Student: What is the target?

Tutor: A DUF6221 family protein from Rhodococcus jostii, possibly just one domain. The site is a helix-and-loop surface mixing exposed aromatic rings with acidic side chains.

Student: Here is the target sequence: MNARDRRNDPPSIIEFLAARIDEDEADATTACAEESPHWLHHIDAGLVRPDTWCLNNGLHEWVADCLTDAGPHIARHDPARTLREVTAKRTILNEYRNLTQTIARDREKNPWFVDDDTYAAEAALRKVVTALAAVYADHPDYDQSWG

And the starting antibody Fv: VH: QVQLVQSGAEVKKPGSSVKVSCKASGYSIRFMTIHWVRQAPGQGLEWIGYIFPYLDLTEYNQKFKDKATITADESTNTAYMELSSLRSEDTAVYYCARLNPLRGYWGQGTLVTVSS VL: DIQMTQSPSTLSASVGDRVTITCSASSSVELLHWYQQKPGKAPKLLIYTASKLESGVPARFSGSGSGTEFTLTISSLQPDDFATYYCHQLGTPPLTFGQGTKVEVK

Tutor: Numbering runs sequentially along each chain. Antibody residues are labelled heavy or light; unlabelled ones are the target's. All structures and binding effects here are predictions and may be mistaken. Each candidate is compared with the template, the best design so far.

Student: What happens with heavy Phe31→Leu, heavy Thr33→Ala, heavy Arg98→Glu and light Leu90→Val?

Tutor: Predicted binding is much weaker, with no reliable pose. In the template, heavy Phe31 rests against Tyr119, Ala120 and Ala123, heavy Thr33 hydrogen-bonds to Asp116, and heavy Arg98 forms salt bridges with Asp116 and Asp117. Glutamate could repel those aspartates, though no substitution is isolated.

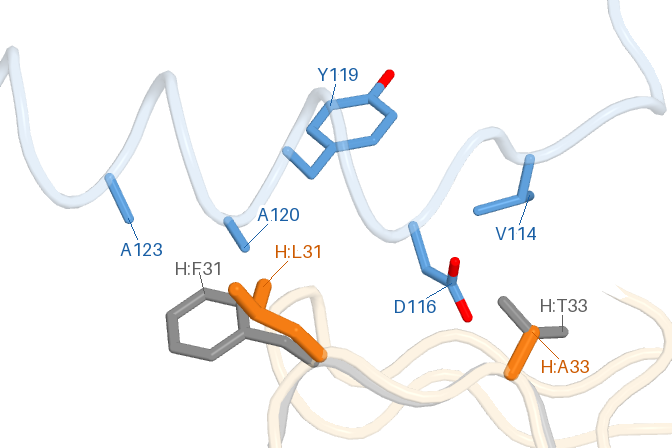
Heavy Phe31→Leu and Thr33→Ala on the earlier pose near Asp116 and Tyr119, with old side chains gray, new ones orange and target residues blue. Only one of the repeated predictions is pictured each time, with dashes for its possible hydrogen bonds; the discussion ignores those that don't recur across predictions.

Student: And heavy Thr33→Ile, heavy Tyr50→Pro, heavy Arg98→Ser and light Leu31→Met?

Tutor: This candidate comes out behind in the prediction, and its placement is uncertain. Serine cannot keep heavy Arg98's salt bridges, and proline lacks the hydroxyl that heavy Tyr50 offers Trp112's backbone. Either might matter.

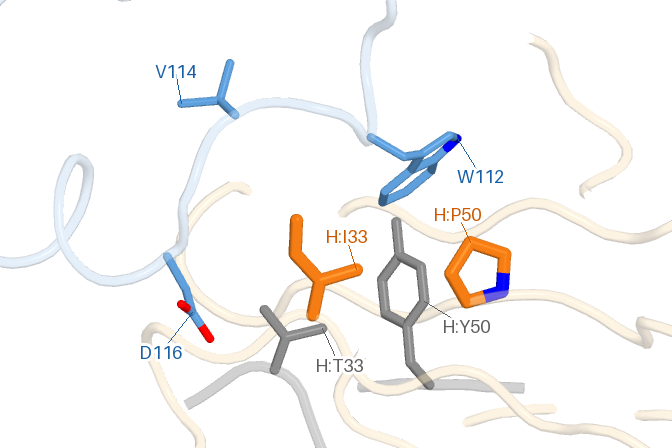
Heavy Thr33→Ile and Tyr50→Pro with Trp112, Val114 and Asp116.

Student: What about heavy Thr33→Ile alone?

Tutor: The modelled interface improves, making this the template. The pose shifts, and this CDR-H1 position trades hydrogen bonds to Asp116 for nonpolar contact with Pro111 and Trp112, whose rings plausibly suit isoleucine. Heavy His35 now meets Trp112 and heavy Tyr27 hydrogen-bonds to Asp117, while heavy Tyr50 gives up Val114 and its backbone bond but gains Pro111.

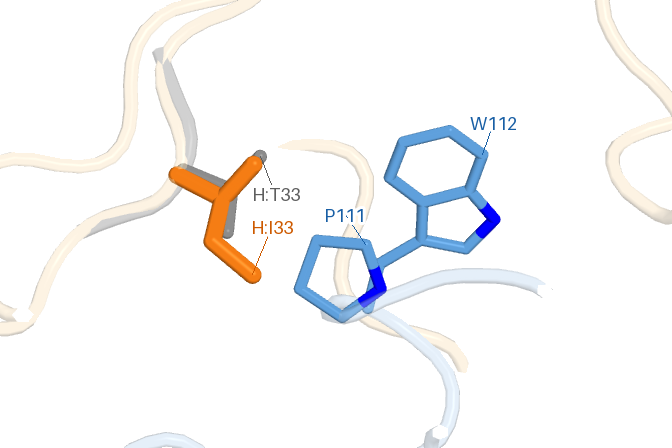
Heavy Thr33→Ile beside Pro111 and Trp112, with the old binder laid onto the new pose.

Student: How do heavy Tyr50→Arg, heavy Leu57→Phe, light Leu90→Pro and light Leu95→Ala fare?

Tutor: Predicted binding is weaker. The pose moves, and although heavy Arg50 hydrogen-bonds to Trp112's backbone, heavy positions 33, 50 and 57 all leave Pro111. Light Pro90 also loses leucine's backbone hydrogen bond to Trp112. Uncovering Pro111 may be part of the cost.

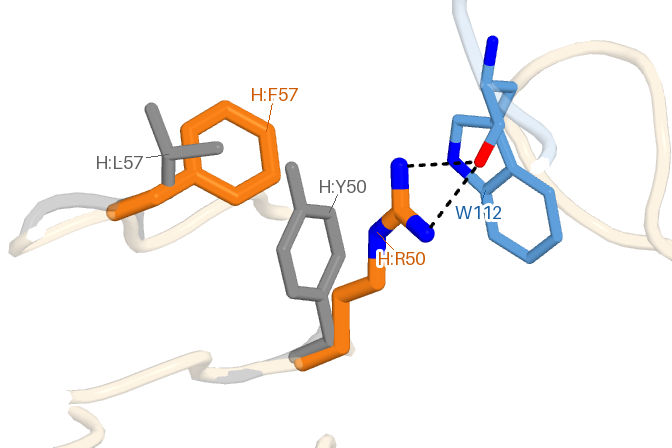
Heavy Tyr50→Arg and Leu57→Phe with Trp112, the old binder laid onto the new pose.

Student: What does heavy Phe52→Trp do?

Tutor: The modelled interface deteriorates sharply, leaving no trustworthy pose. This CDR-H2 phenylalanine lies against both Pro111 and Tyr119, and I infer that the larger indole fits that space poorly.

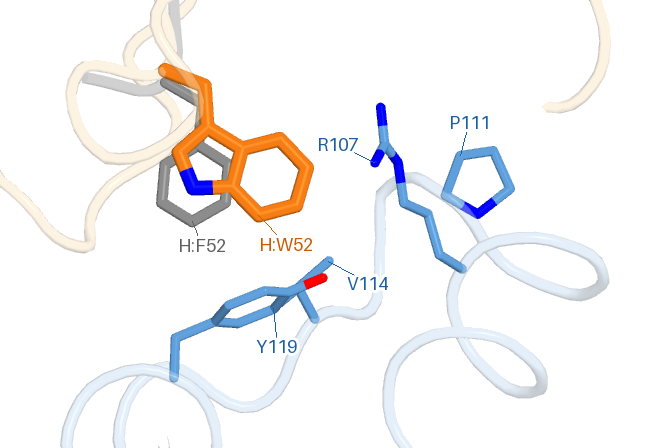
Heavy Phe52→Trp with Arg107, Pro111, Val114 and Tyr119.

Student: And light Leu95→Phe?

Tutor: It falls far behind in the prediction, and the complex cannot be placed with confidence. The CDR-L3 leucine sits against Trp112, where a rigid, bulkier ring may cause crowding.

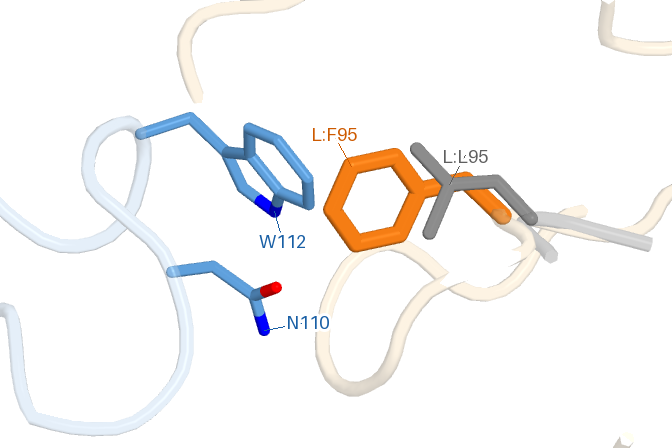
Light Leu95→Phe laid onto the earlier pose near Asn110 and Trp112.

Student: Suppose we combine heavy Ile33→Thr, heavy Pro53→Leu, heavy Asn100→Ser and heavy Pro101→Val?

Tutor: Predicted binding is about the same, so the template stays. Heavy Thr33 regains its bonds to Asp116, while contacts with Pro111 are lost. In CDR-H3, heavy Ser100 keeps a hydrogen bond to Asp116 but not Asp115, and heavy Val101 touches Phe113 and Asp115 instead of Trp112 and Phe113. Gains and losses may cancel.

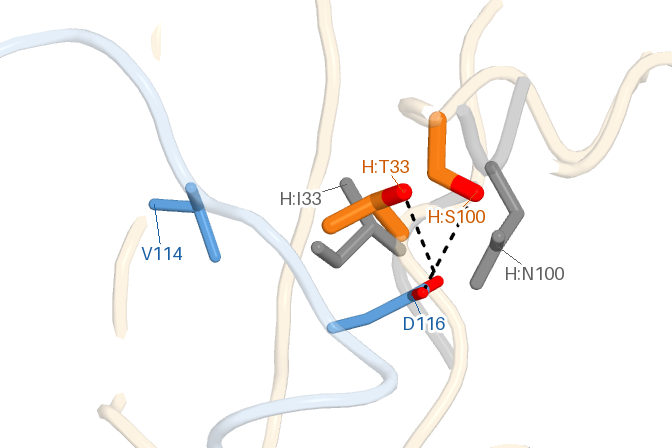
Heavy Ile33→Thr and Asn100→Ser near Val114 and Asp116, with the old binder laid onto the new pose.

Student: What follows from heavy Tyr27→Phe, heavy Leu102→Tyr, light Leu31→Ile and light Leu95→Phe?

Tutor: Much weaker predicted binding, without a dependable pose. Light Leu95→Phe is already damaging alone, so it could suffice. That leaves us unable to judge removing heavy Tyr27's hydroxyl, or reshaping heavy Leu102 against Asp115 and light Leu31 against Phe113.

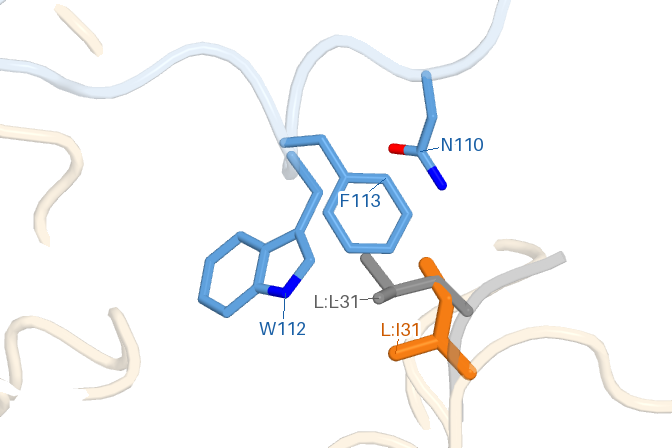
Light Leu31→Ile with Asn110, Trp112 and Phe113.

Student: How about heavy Tyr27→His, heavy Phe31→Tyr, heavy Pro101→Ser and heavy Arg103→Lys?

Tutor: The candidate comes out roughly level in the prediction and is not kept. Heavy His27 loses the Asp117 bond, and heavy Tyr31 loses Tyr119. Perhaps in compensation, heavy Ser101 hydrogen-bonds to the backbones of Trp112 and Phe113, and heavy Lys103 pairs with Asp117 as well as Asp115.

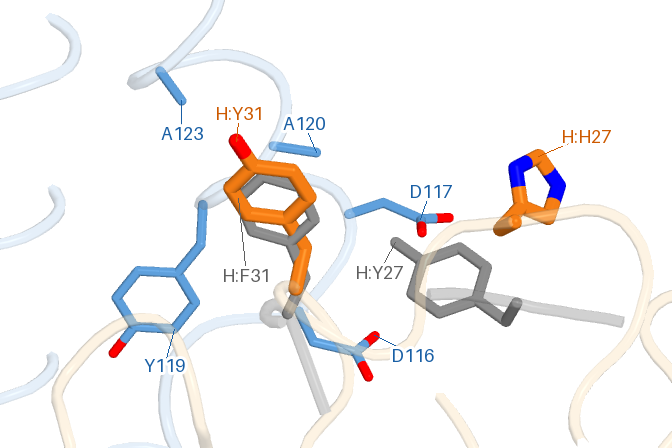
Heavy Phe31→Tyr and Tyr27→His with Asp117, Tyr119, Ala120 and Ala123.

Student: And heavy Ile33→Thr with heavy Leu57→Ile?

Tutor: The modelled interface deteriorates. Heavy Thr33 keeps Trp112 and makes a backbone hydrogen bond to Asp116, but heavy Ile57 only grazes Arg107. Both positions lose Pro111, as do heavy Tyr50 and Phe52. That looks costly, although the earlier threonine reversion holds level in different company.

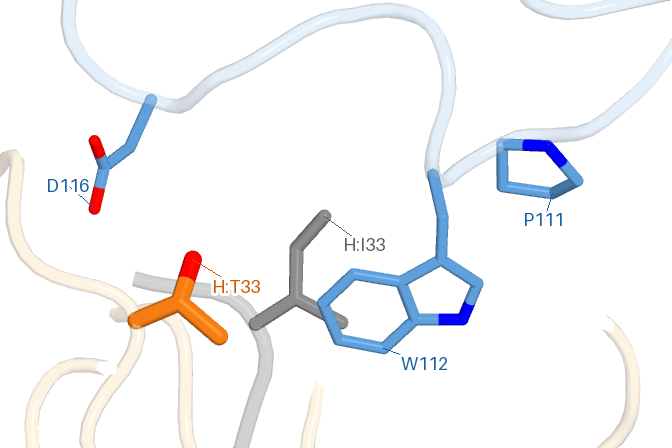
Heavy Ile33→Thr with Pro111, Trp112 and Asp116.

Student: What about heavy Pro101→Leu and light Thr92→Ser?

Tutor: Predicted binding is stronger, and both enter the template. Heavy Pro101 lies against Trp112 and Phe113; leucine spans Phe113, Val114 and Asp115 and makes a backbone-to-backbone hydrogen bond with Trp112. Unlike proline, it has an amide hydrogen to donate. Light position 92 just brushes Asn110 either way, so the heavy substitution is the likelier contributor, though it is not tested alone.

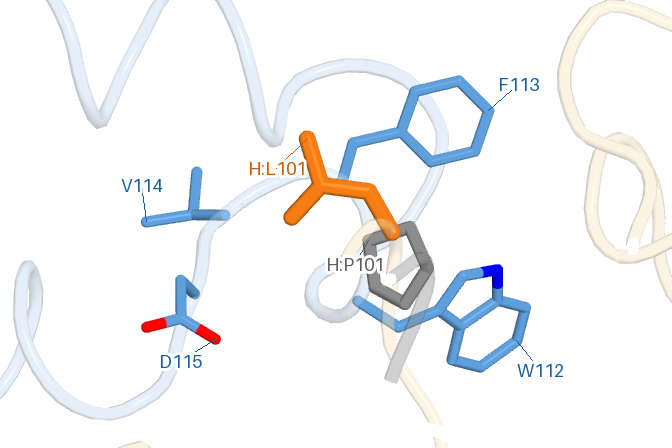
Heavy Pro101→Leu with Trp112, Phe113, Val114 and Asp115.

Student: Then heavy Pro53→Leu, heavy Leu55→Glu, heavy Leu101→Val and light Pro93→Ile?

Tutor: This comes out ahead in the prediction, so all four carry forward. Heavy position 55 gives up Tyr119 but adds a salt bridge to Arg107, a plausible benefit of the negative charge. Heavy Val101 retains the backbone bond, Phe113 and Val114, while light Ile93 keeps Trp112 and drops Asn110. Heavy position 53 has no consistent contact before or after. The credit cannot be divided.

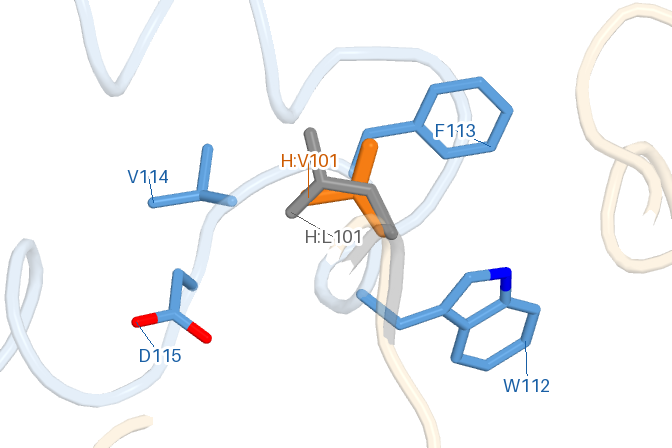
Heavy Leu101→Val with Trp112, Phe113, Val114 and Asp115.

Student: What comes of heavy Met32→Gln, heavy Ile33→Gly, heavy Glu55→Leu and heavy Asn100→Thr?

Tutor: The modelled interface deteriorates greatly. Glycine removes the side chain covering Pro111 and Trp112, heavy Leu55 cannot form the Arg107 salt bridge, and heavy Thr100 keeps Asp115 but loses Trp112 and Asp116. These nonpolar and polar losses probably add up.

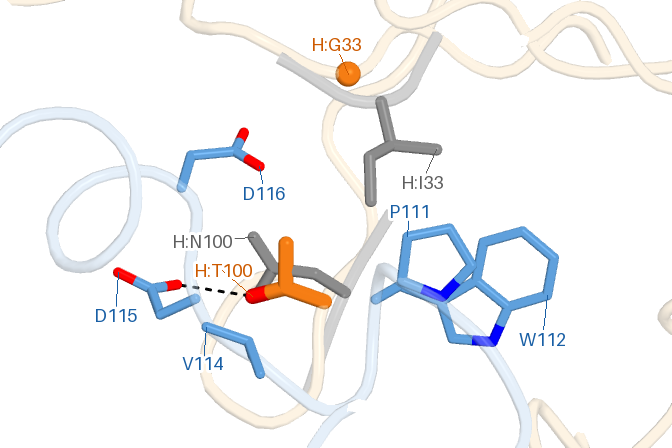
Heavy Asn100→Thr and Ile33→Gly with Pro111, Trp112, Asp115 and Asp116.

Student: And heavy Phe31→Trp, heavy Met32→Tyr, heavy Glu55→Tyr and light Gly91→Tyr?

Tutor: Predicted binding is far weaker. Heavy Trp31 keeps the same partners, heavy Tyr32 settles against Asp116, heavy Tyr55 hydrogen-bonds to Glu122, and light Tyr91 reaches Lys109 and Phe113. However, the Arg107 salt bridge disappears, as do heavy Tyr27's bonds to the backbones of Asp116 and Asp117. The contacts do not fully explain so large a drop.

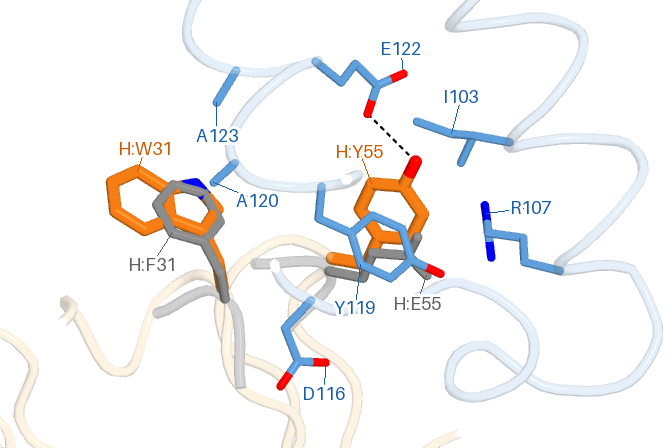
Heavy Phe31→Trp and Glu55→Tyr with Arg107, Tyr119, Glu122 and Ala123.

Student: What about heavy Phe31→Leu, heavy Tyr50→Asn, heavy Tyr54→Ser and light Gly91→Ala?

Tutor: The candidate lands far behind in the prediction, with no credible pose. Three rings go at once: heavy Phe31 and Tyr54 from Tyr119 and Ala123, and heavy Tyr50 from Pro111 and Trp112. Heavy Tyr54 also hydrogen-bonds to Glu122 and Arg126 in the template. Smaller side chains probably cannot fill these roles.

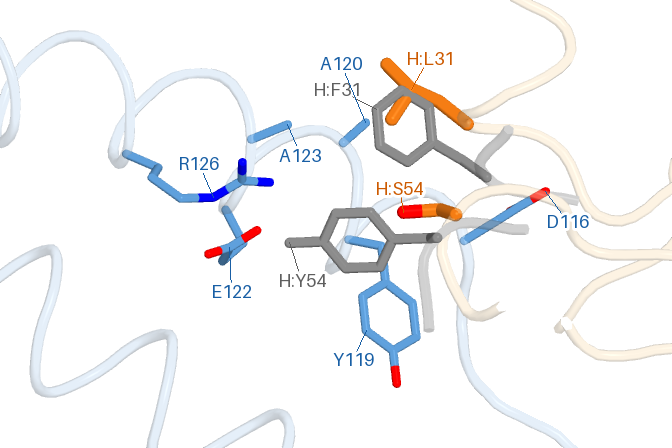
Heavy Phe31→Leu and Tyr54→Ser with Tyr119, Glu122, Ala123 and Arg126.

Student: Which design is best overall?

Tutor: The one carrying heavy Thr33→Ile, Pro53→Leu, Leu55→Glu and Pro101→Val, with light Thr92→Ser and Pro93→Ile. Its predicted binding is much stronger than the starting design's, with moderate confidence in the interface.

Its sequence is: VH: QVQLVQSGAEVKKPGSSVKVSCKASGYSIRFMIIHWVRQAPGQGLEWIGYIFLYEDLTEYNQKFKDKATITADESTNTAYMELSSLRSEDTAVYYCARLNVLRGYWGQGTLVTVSS VL: DIQMTQSPSTLSASVGDRVTITCSASSSVELLHWYQQKPGKAPKLLIYTASKLESGVPARFSGSGSGTEFTLTISSLQPDDFATYYCHQLGSIPLTFGQGTKVEVK

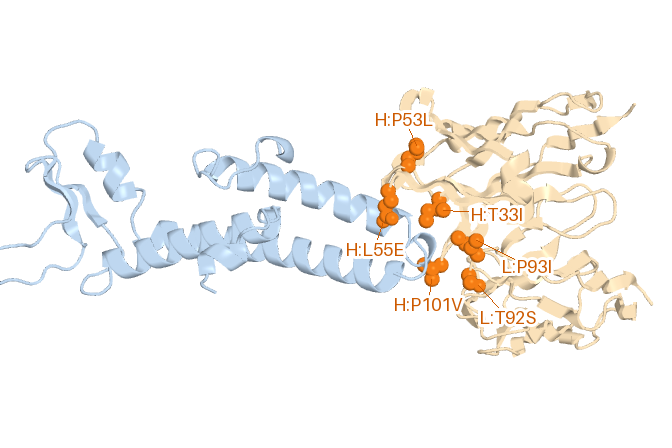
The whole final complex, with the target pale blue, the binder pale orange and side chains differing from the start as orange spheres.

Student: So what does this target want from a binder?

Tutor: The predictions favor close nonpolar cover of Pro111 and Trp112, supplied by heavy Ile33, Tyr50 and Phe52 with light Leu90, Ile93 and Leu95. They also favor aromatic rings at heavy 31 and 54 against the helix bearing Tyr119 and Ala123, and an aliphatic residue at heavy 101 that touches Phe113 and Val114 while bonding to Trp112's backbone.

Around that core, they favor complementary polar groups: heavy Arg98, Asn100, Arg103 and Tyr27 for Asp115 through Asp117, heavy Glu55 for Arg107, and light Glu30 for Lys109. Much of this rests on contacts and grouped substitutions.

The clearest things to avoid are tryptophan at heavy 52 and phenylalanine at light 95, each much weaker in the prediction on its own. Combinations that remove heavy Arg98's charge, strip several aromatic rings or add several bulky ones are disfavored too.